Student: The target is a DUF2383 domain-containing protein from Gammaproteobacteria: MKTRQAADNPMRFEQVKEVLEHVIDYHRELAAEYRKLAKQAHDGRVRMLLIYLADHEDRMRTGLERYQSGDHRSVLNTWMQNAPDLGHPKILEELKGCLCCTSVEEVLELAEKIHDTLTDMYRTLASHAAIADERLLFESLADRQLAENRRLSRDAARLDMY

The starting binder is a nanobody: QVQLVETGGGLVQAGGSLRLSCVASGGTFSIISMGWFRQAPGKERDFVAGIIWSDGDTYYQDSVKGRFTISRDNAKNTVYLQMNSLKPEDTAVYYCKAMARDTGPSDDVSFVWGRGTLVTVSS

Predicted structure:
Amino acid sequence: MKTRQAADNPMRFEQVKEVLEHVIDYHRELAAEYRKLAKQAHDGRVRMLLIYLADHEDRMRTGLERYQSGDHRSVLNTWMQNAPDLGHPKILEELKGCLCCTSVEEVLELAEKIHDTLTDMYRTLASHAAIADERLLFESLADRQLAENRRLSRDAARLDMY
Amino acid sequence: QVQLVETGGGLVQAGGSLRLSCVASGGTFSIISMGWFRQAPGKERDFVAGIIWSDGDTYYQDSVKGRFTISRDNAKNTVYLQMNSLKPEDTAVYYCKAMARDTGPSDDVSFVWGRGTLVTVSS
């Protein structure tokens, strides 16, 4: 259990919209980093997988942005008690220093880890939800991430045809 | 279903030029990337050039850098390959390939090949 938050403030409350803004930023950063790695890739299959992953992250981000601009203010303005730490700089640093850019398997392992981390984060947020609509939102986001993991596994097999 | 149609192949003298076109059509889709591959007689299909649709970045096999240029027309879902300073070694069937995402409910990615267009470079 982490207790260092007491030095910043006794308790952190964030609205659901602020949590989603953090997740939007993660997707934006992942897409940018995947595209940067694709420009440096020597293997065409690795390049294509990284382009695929960047497109996936952009689509996830766009879906969240669309949700925020829709008629969801009651959920978006809901205050969350005990909001979890949403920073995942370790995973982004693994991507930035990625030695796995040399093989499709290594890129897939990192992408799966990233997707599993996001899925687990959404499930944690759902378990701490104050209201049903908030729980349903985060449960649906977790289900979406799980479905995308399955889709990635299927699509990666077709990428080997390069 | 997304389909790719290549045009522009033919016979050309060494040192000459050709421009290939590939049009993506059929259904509702968004292009993620498109590219050109070639298969010379007795050889496996080989990467030539590609373009990432979102930002227009291009990639080339070393043997064609400086001679071939890939470009696109977003409005027409079309990719071009301008081939200059052609050599007999460039003789091959040229194939267009696309990675496209279905914009329908499935959101599936398709990897599609064209039928190919023959380029023959004579001495």
């Amino acid at each position: 259990m982490k207790t260092r938050q007491a030095a910043d403030n006794p308790m952190r409350f964030e609205q659901v919209k602020e949590v989603l803004e953090h997740v939007i930023d993660y997707h934006r950063e992942l897409a940018a980093e995947y595209r940067k790695l694709a420009k440096q890739a020597h293997d065409g299959r690795v390049r294509m997988l990284l382009i695929y992953l960047a497109d996936h992250e952009d689509r996830m981000r766009t879906g969240l942005e669309r949700y925020q601009s829709g008629d969801h203010r009651s959920v978006l303005n809901t205050w969350m008690q005990n909001a979890p730490d949403l920073g995942h700089p370790k995973i982004l640093e693994e991507l930035k220093g990625c030695l796995c850019c040399t093989s499709v398997e290594e890129v897939l392992e990192l992408a799966e880890k990233i997707h599993d981390t996001l899925t687990d984060m959404y499930r944690t947020l759902a378990s701490h939800a104050a209201i049903a609509d908030e729980r349903l939102l985060f449960e649906s986001l977790a289900d979406r991430q799980l479905a995308e993991n399955r889709r990635l596994s299927r699509d990666a097999a077709r990428l080997d045809m390069y | 279903q997304v389909q790719l149609v290549e045009t522009g192949g033919g016979l050309v003298q060494a040192g000459g030029s050709l421009r290939l076109s590939c049009v993506a059509s059929g259904g509702t889709f968004s292009i993620i990337s498109m590219g050109w591959f070639r298969q010379a007689p007795g050889k496996e299909r080989d990467f030539v050039a590609g373009i990432i649709w979102s930002d227009g970045d291009t990639y080339y096999q070393d043997s064609v850098k400086g001679r071939f240029t890939i470009s696109r027309d977003n409005a027409k879902n079309t990719v071009y390959l301008q081939m200059n300073s052609l050599k007999p070694e460039d003789t091959a069937v040229y194939y267009c390939k696309a990675m496209a995402r279905d914009t329908g409910p499935s959101d599936d990615v398709s990897f599609v090949w064209g039928r190919g267009t023959l380029v023959t470079v004579s001495s």

Where do they meet?

Tutor: On a mostly helical surface. Target M48, I51, Y52 and L159 form a hydrophobic patch, bordered by charged residues including K39, D55, R59 and R151. Numbering runs sequentially along each chain, without an antibody scheme. All structures and binding effects here come from computation, not measurement.

Student: Binder R101, in CDR3, forms a salt bridge with target D55 and lies against R59, near R151. What does R101→Q do to the complex's predicted strength?

Tutor: It weakens it, leaving no reliable pose. The salt bridge probably outweighs repulsion from the neighbouring arginines. The starting design remains the baseline.

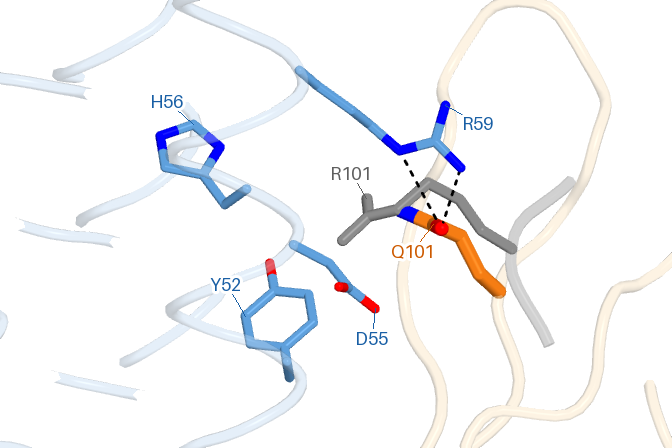
R101→Q near target Y52, D55, H56 and R59, with the old side chain gray, the new one orange and target residues blue. These views use one predicted model apiece and draw its polar contacts as dashes; only those that persist from model to model count as bonds in the text.

Student: Binder S33, in CDR1, grazes target M48. Is S33→V predicted to be beneficial, detrimental or neutral?

Tutor: Beneficial, and it becomes the baseline. Valine rests against target M48 and I51, which likely suit it better than a small polar group. Binder Y59 also reaches target A38.

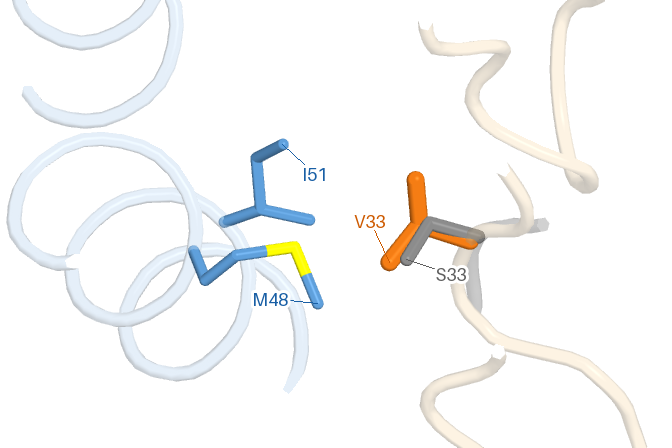
S33→V with target M48 and I51.

Student: Binder I32 leans on target D55. How does modelled binding shift with I32→Y?

Tutor: Sharply downward, and the pose becomes uncertain. The ring may be too bulky here. We keep isoleucine.

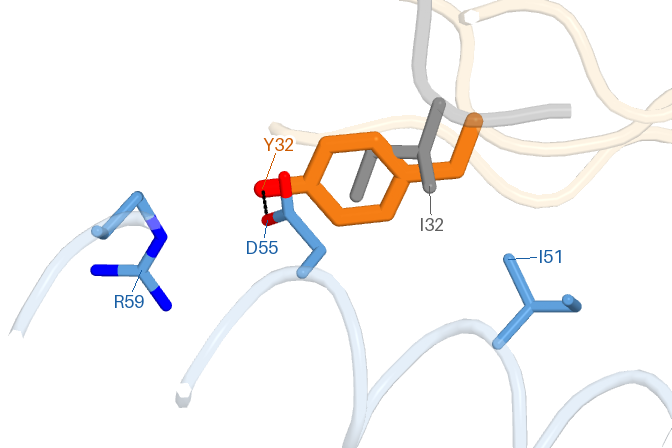
I32→Y with target I51, D55 and R59.

Student: Binder V33 touches target M48 and I51, while CDR3's D108 pairs with target R154. Should V33→I/D108→T bind more tightly or more loosely?

Tutor: More loosely, by prediction, so both are dropped. Without a dependable pose, we cannot separate a poorly fitting isoleucine from the lost charge.

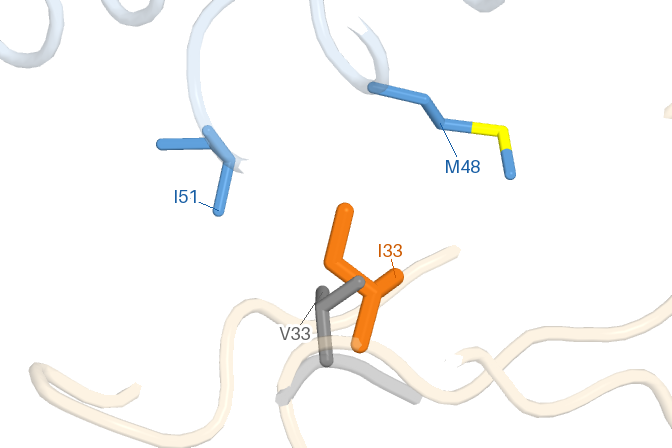
V33→I with target M48 and I51.

Student: Binder D108 has that salt bridge, and S110 brushes target R158. Is D108→E/S110→D predicted to bind more strongly?

Tutor: No, it appears comparable, and the baseline stands. The new residues only skim target R154 and R158, while binder D57 and K97 gain packing on target K39 and Y162. The lost bridge may be dispensable, or offset.

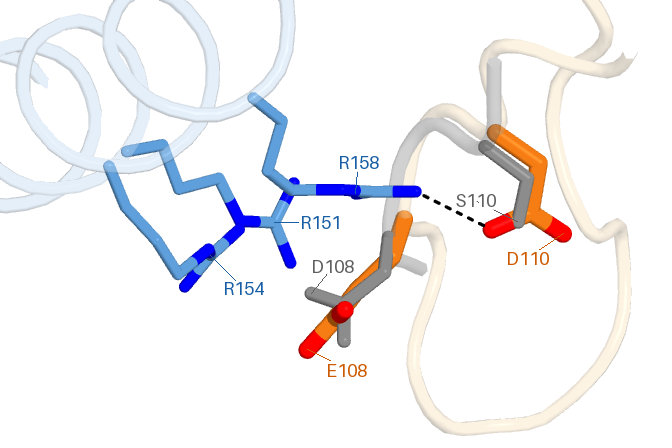
D108→E/S110→D with target R151, R154 and R158.

Student: Binder D57, in CDR2, pairs with target K39. Binder V109 sits against target Y52, with a backbone hydrogen bond to R158. What does D57→E/V109→I do to predicted strength?

Tutor: It weakens the complex, and no trustworthy pose emerges. Both replacements preserve chemistry but add a carbon, so either spot may be sensitive to size. Neither stays.

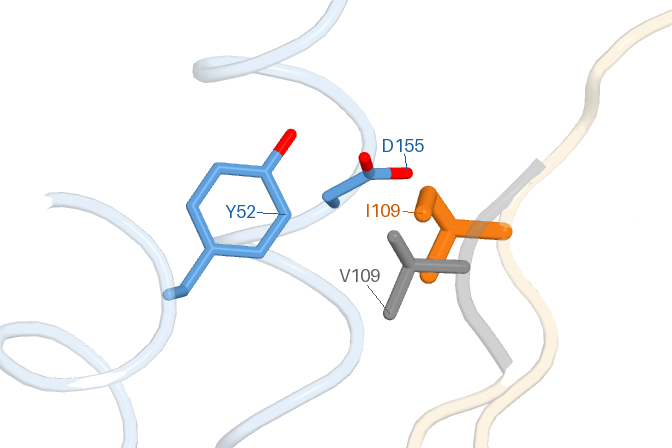
V109→I with target Y52 and D155.

Student: Binder Y59 covers target A38, K39, R47 and I51, and S106 has a backbone hydrogen bond to target R151. Which label fits Y59→D/S106→D?

Tutor: Detrimental in the model, with the pose unresolved, so we discard it. Losing the ring's broad packing is a plausible cause, but this round doesn't isolate it.

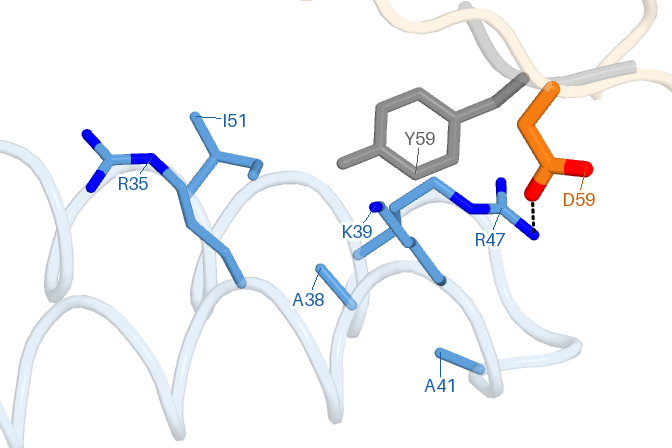
Y59→D with target R35, A38, K39, A41, R47 and I51.

Student: Binder D107 forms salt bridges with target R59 and R151, also packing on R151 and making a backbone hydrogen bond to it. Does D107→L shift predicted binding?

Tutor: It shifts upward, giving a new baseline. Yet leucine only grazes target R59, E148 and R151, and binder Y59 loses its packing on target A38 and K39. The contacts don't explain this gain.

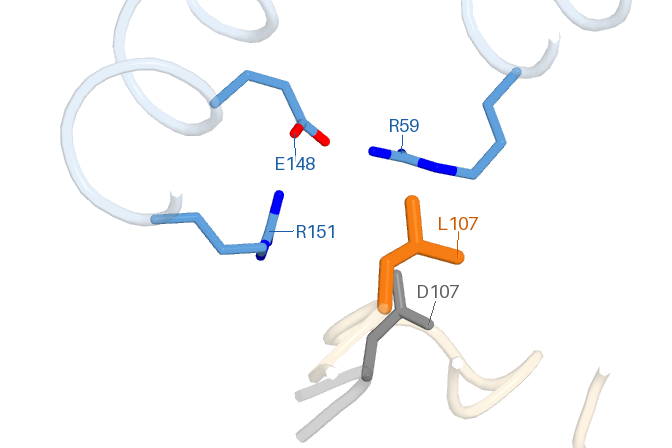
D107→L with target R59, E148 and R151.

Student: In this baseline, binder V33 touches target M48, and CDR3's M99 touches target M48 and Y52. Is V33→F/M99→I expected to bind more tightly or more loosely?

Tutor: Much more tightly in the prediction, and both carry forward. Each new side chain meets target M48 and I51. Binder framework residues join in, F37 on target G44 and M48 and F47 on R47, while binder Y59 leaves target R47. The pair probably fills the hydrophobic patch better, though neither earns the credit alone.

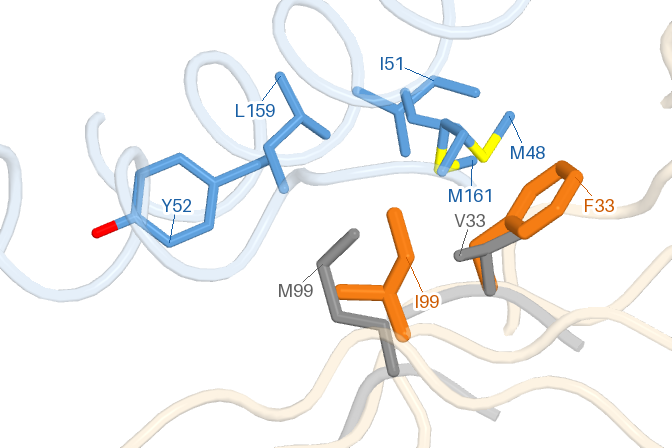
V33→F/M99→I with target M48, I51, Y52, L159 and M161.

Student: Binder R101 still bridges to target D55 beside R59. Is R101→Y predicted to bind more strongly?

Tutor: No, it appears far weaker, with no convincing pose. Like glutamine, tyrosine lacks the positive charge that target D55 seems to favor. Arginine stays.

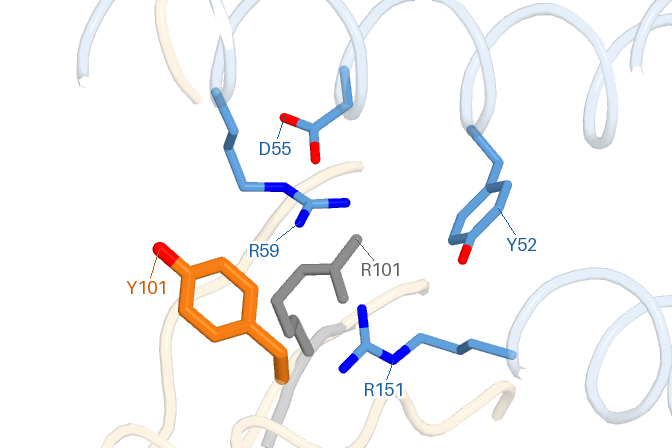
R101→Y with target Y52, D55, R59 and R151.

Student: Binder I99 nestles against target M48 and I51. What does I99→V do to the modelled complex?

Tutor: It weakens it greatly, so isoleucine remains. Valine keeps target M48 but misses I51, and binder F47 loses target M48. One carbon fewer apparently loosens the whole cluster.

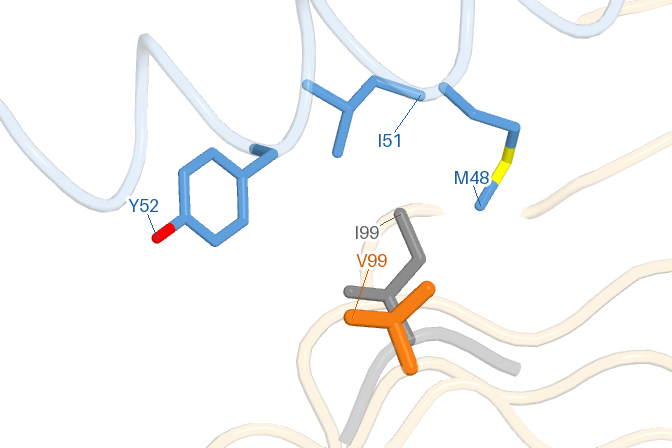
I99→V with target M48, I51 and Y52.

Student: Binder Y59 now lies on target A38, K39 and I51. How would you label Y59→R?

Tutor: Strongly detrimental in the prediction, and its placement is uncertain. Arginine would bring positive charge near target K39 and R47. Since the aspartate-containing variant also lost ground, the ring itself may matter. We retain it.

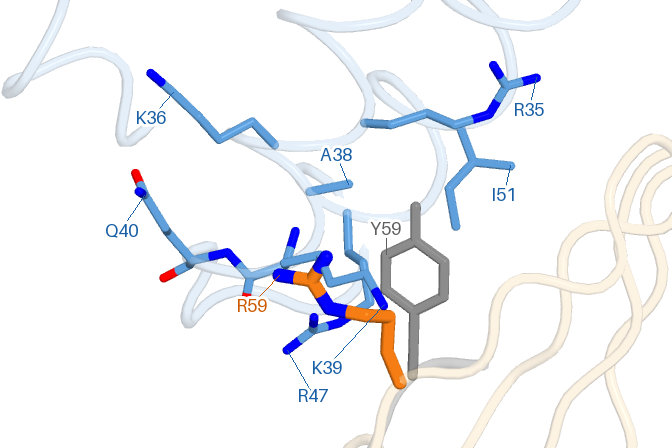
Y59→R, laid onto the earlier design's pose, with target R35, K36, A38, K39, Q40, R47 and I51.

Student: Binder S54, in CDR2, brushes target R35, and I99 contacts target M48 and I51. Which way does predicted binding move with S54→I/I99→V?

Tutor: Far downward, without a credible pose, so neither is kept. I99→V alone was already costly, which leaves the effect of S54→I unclear.

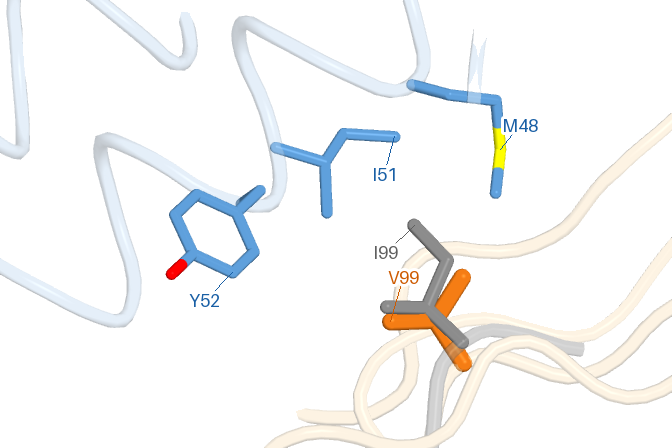
I99→V with target M48, I51 and Y52.

Student: Binder F111, in CDR3, spans target M48, Y52 and L159. Does the model have F111→I binding more tightly or more loosely?

Tutor: Much more loosely, and the pose is in doubt. Isoleucine is hydrophobic too, but probably cannot cover that surface as a flat ring does. The baseline holds.

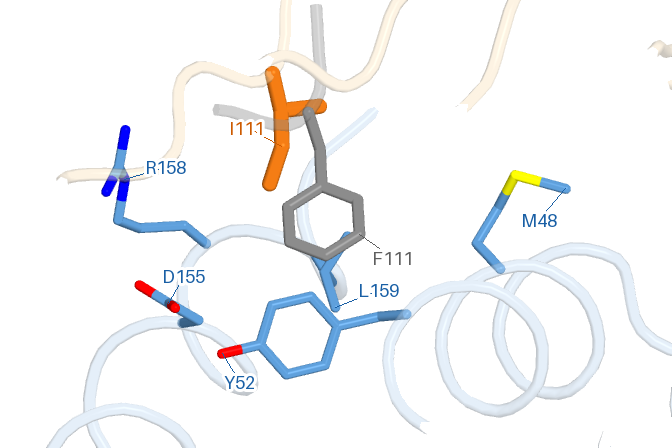
F111→I with target M48, Y52, D155, R158 and L159.

Student: The binder's own D55, in CDR2, has only glancing contact with target R35. Is D55→N predicted to bind more strongly?

Tutor: No, it appears weaker, and we keep aspartate. Asparagine still skims target R35, but binder D57 loses its salt bridge to target K39. The negative charge may help position the loop beside these basic residues.

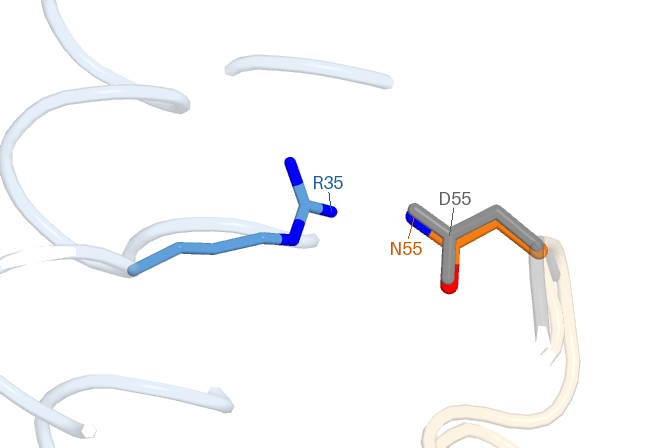
Binder D55→N with target R35.

Student: Which design comes out best overall?

Tutor: The one carrying S33→F/M99→I/D107→L, predicted to bind far better than the start, with a confidently modelled interface: QVQLVETGGGLVQAGGSLRLSCVASGGTFSIIFMGWFRQAPGKERDFVAGIIWSDGDTYYQDSVKGRFTISRDNAKNTVYLQMNSLKPEDTAVYYCKAIARDTGPSLDVSFVWGRGTLVTVSS

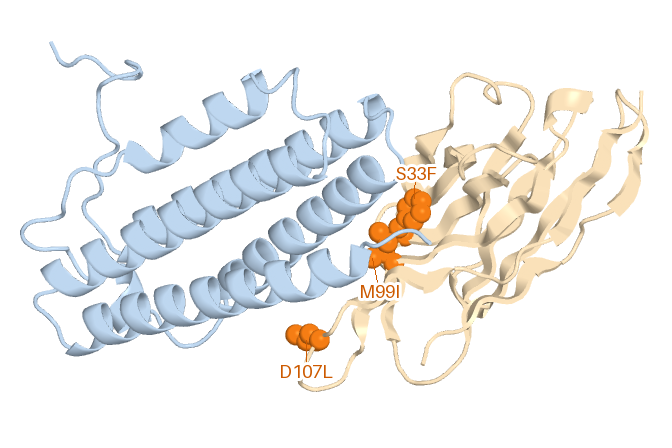
The final complex, with the target pale blue, the binder pale orange and side chains that differ from the start as orange spheres.

Student: So what does this target want from a binder?

Tutor: The predictions favor close hydrophobic packing around target M48, I51 and Y52. That means phenylalanine at binder 33 together with isoleucine at 99, and phenylalanine at 111, supported by framework F37 and F47.

Around that core, they favor binder R101 pairing with target D55, and binder Y59 lying across target A38, K39 and I51. Binder D55 and D57 suit the basic edge at target R35 and K39. Not every salt bridge earns its place, though: binder 107 fares better as leucine than aspartate.

On the binder, they argue against shrinking I99 or F111, putting tyrosine at 32, charging position 59, or neutralizing D55 or R101.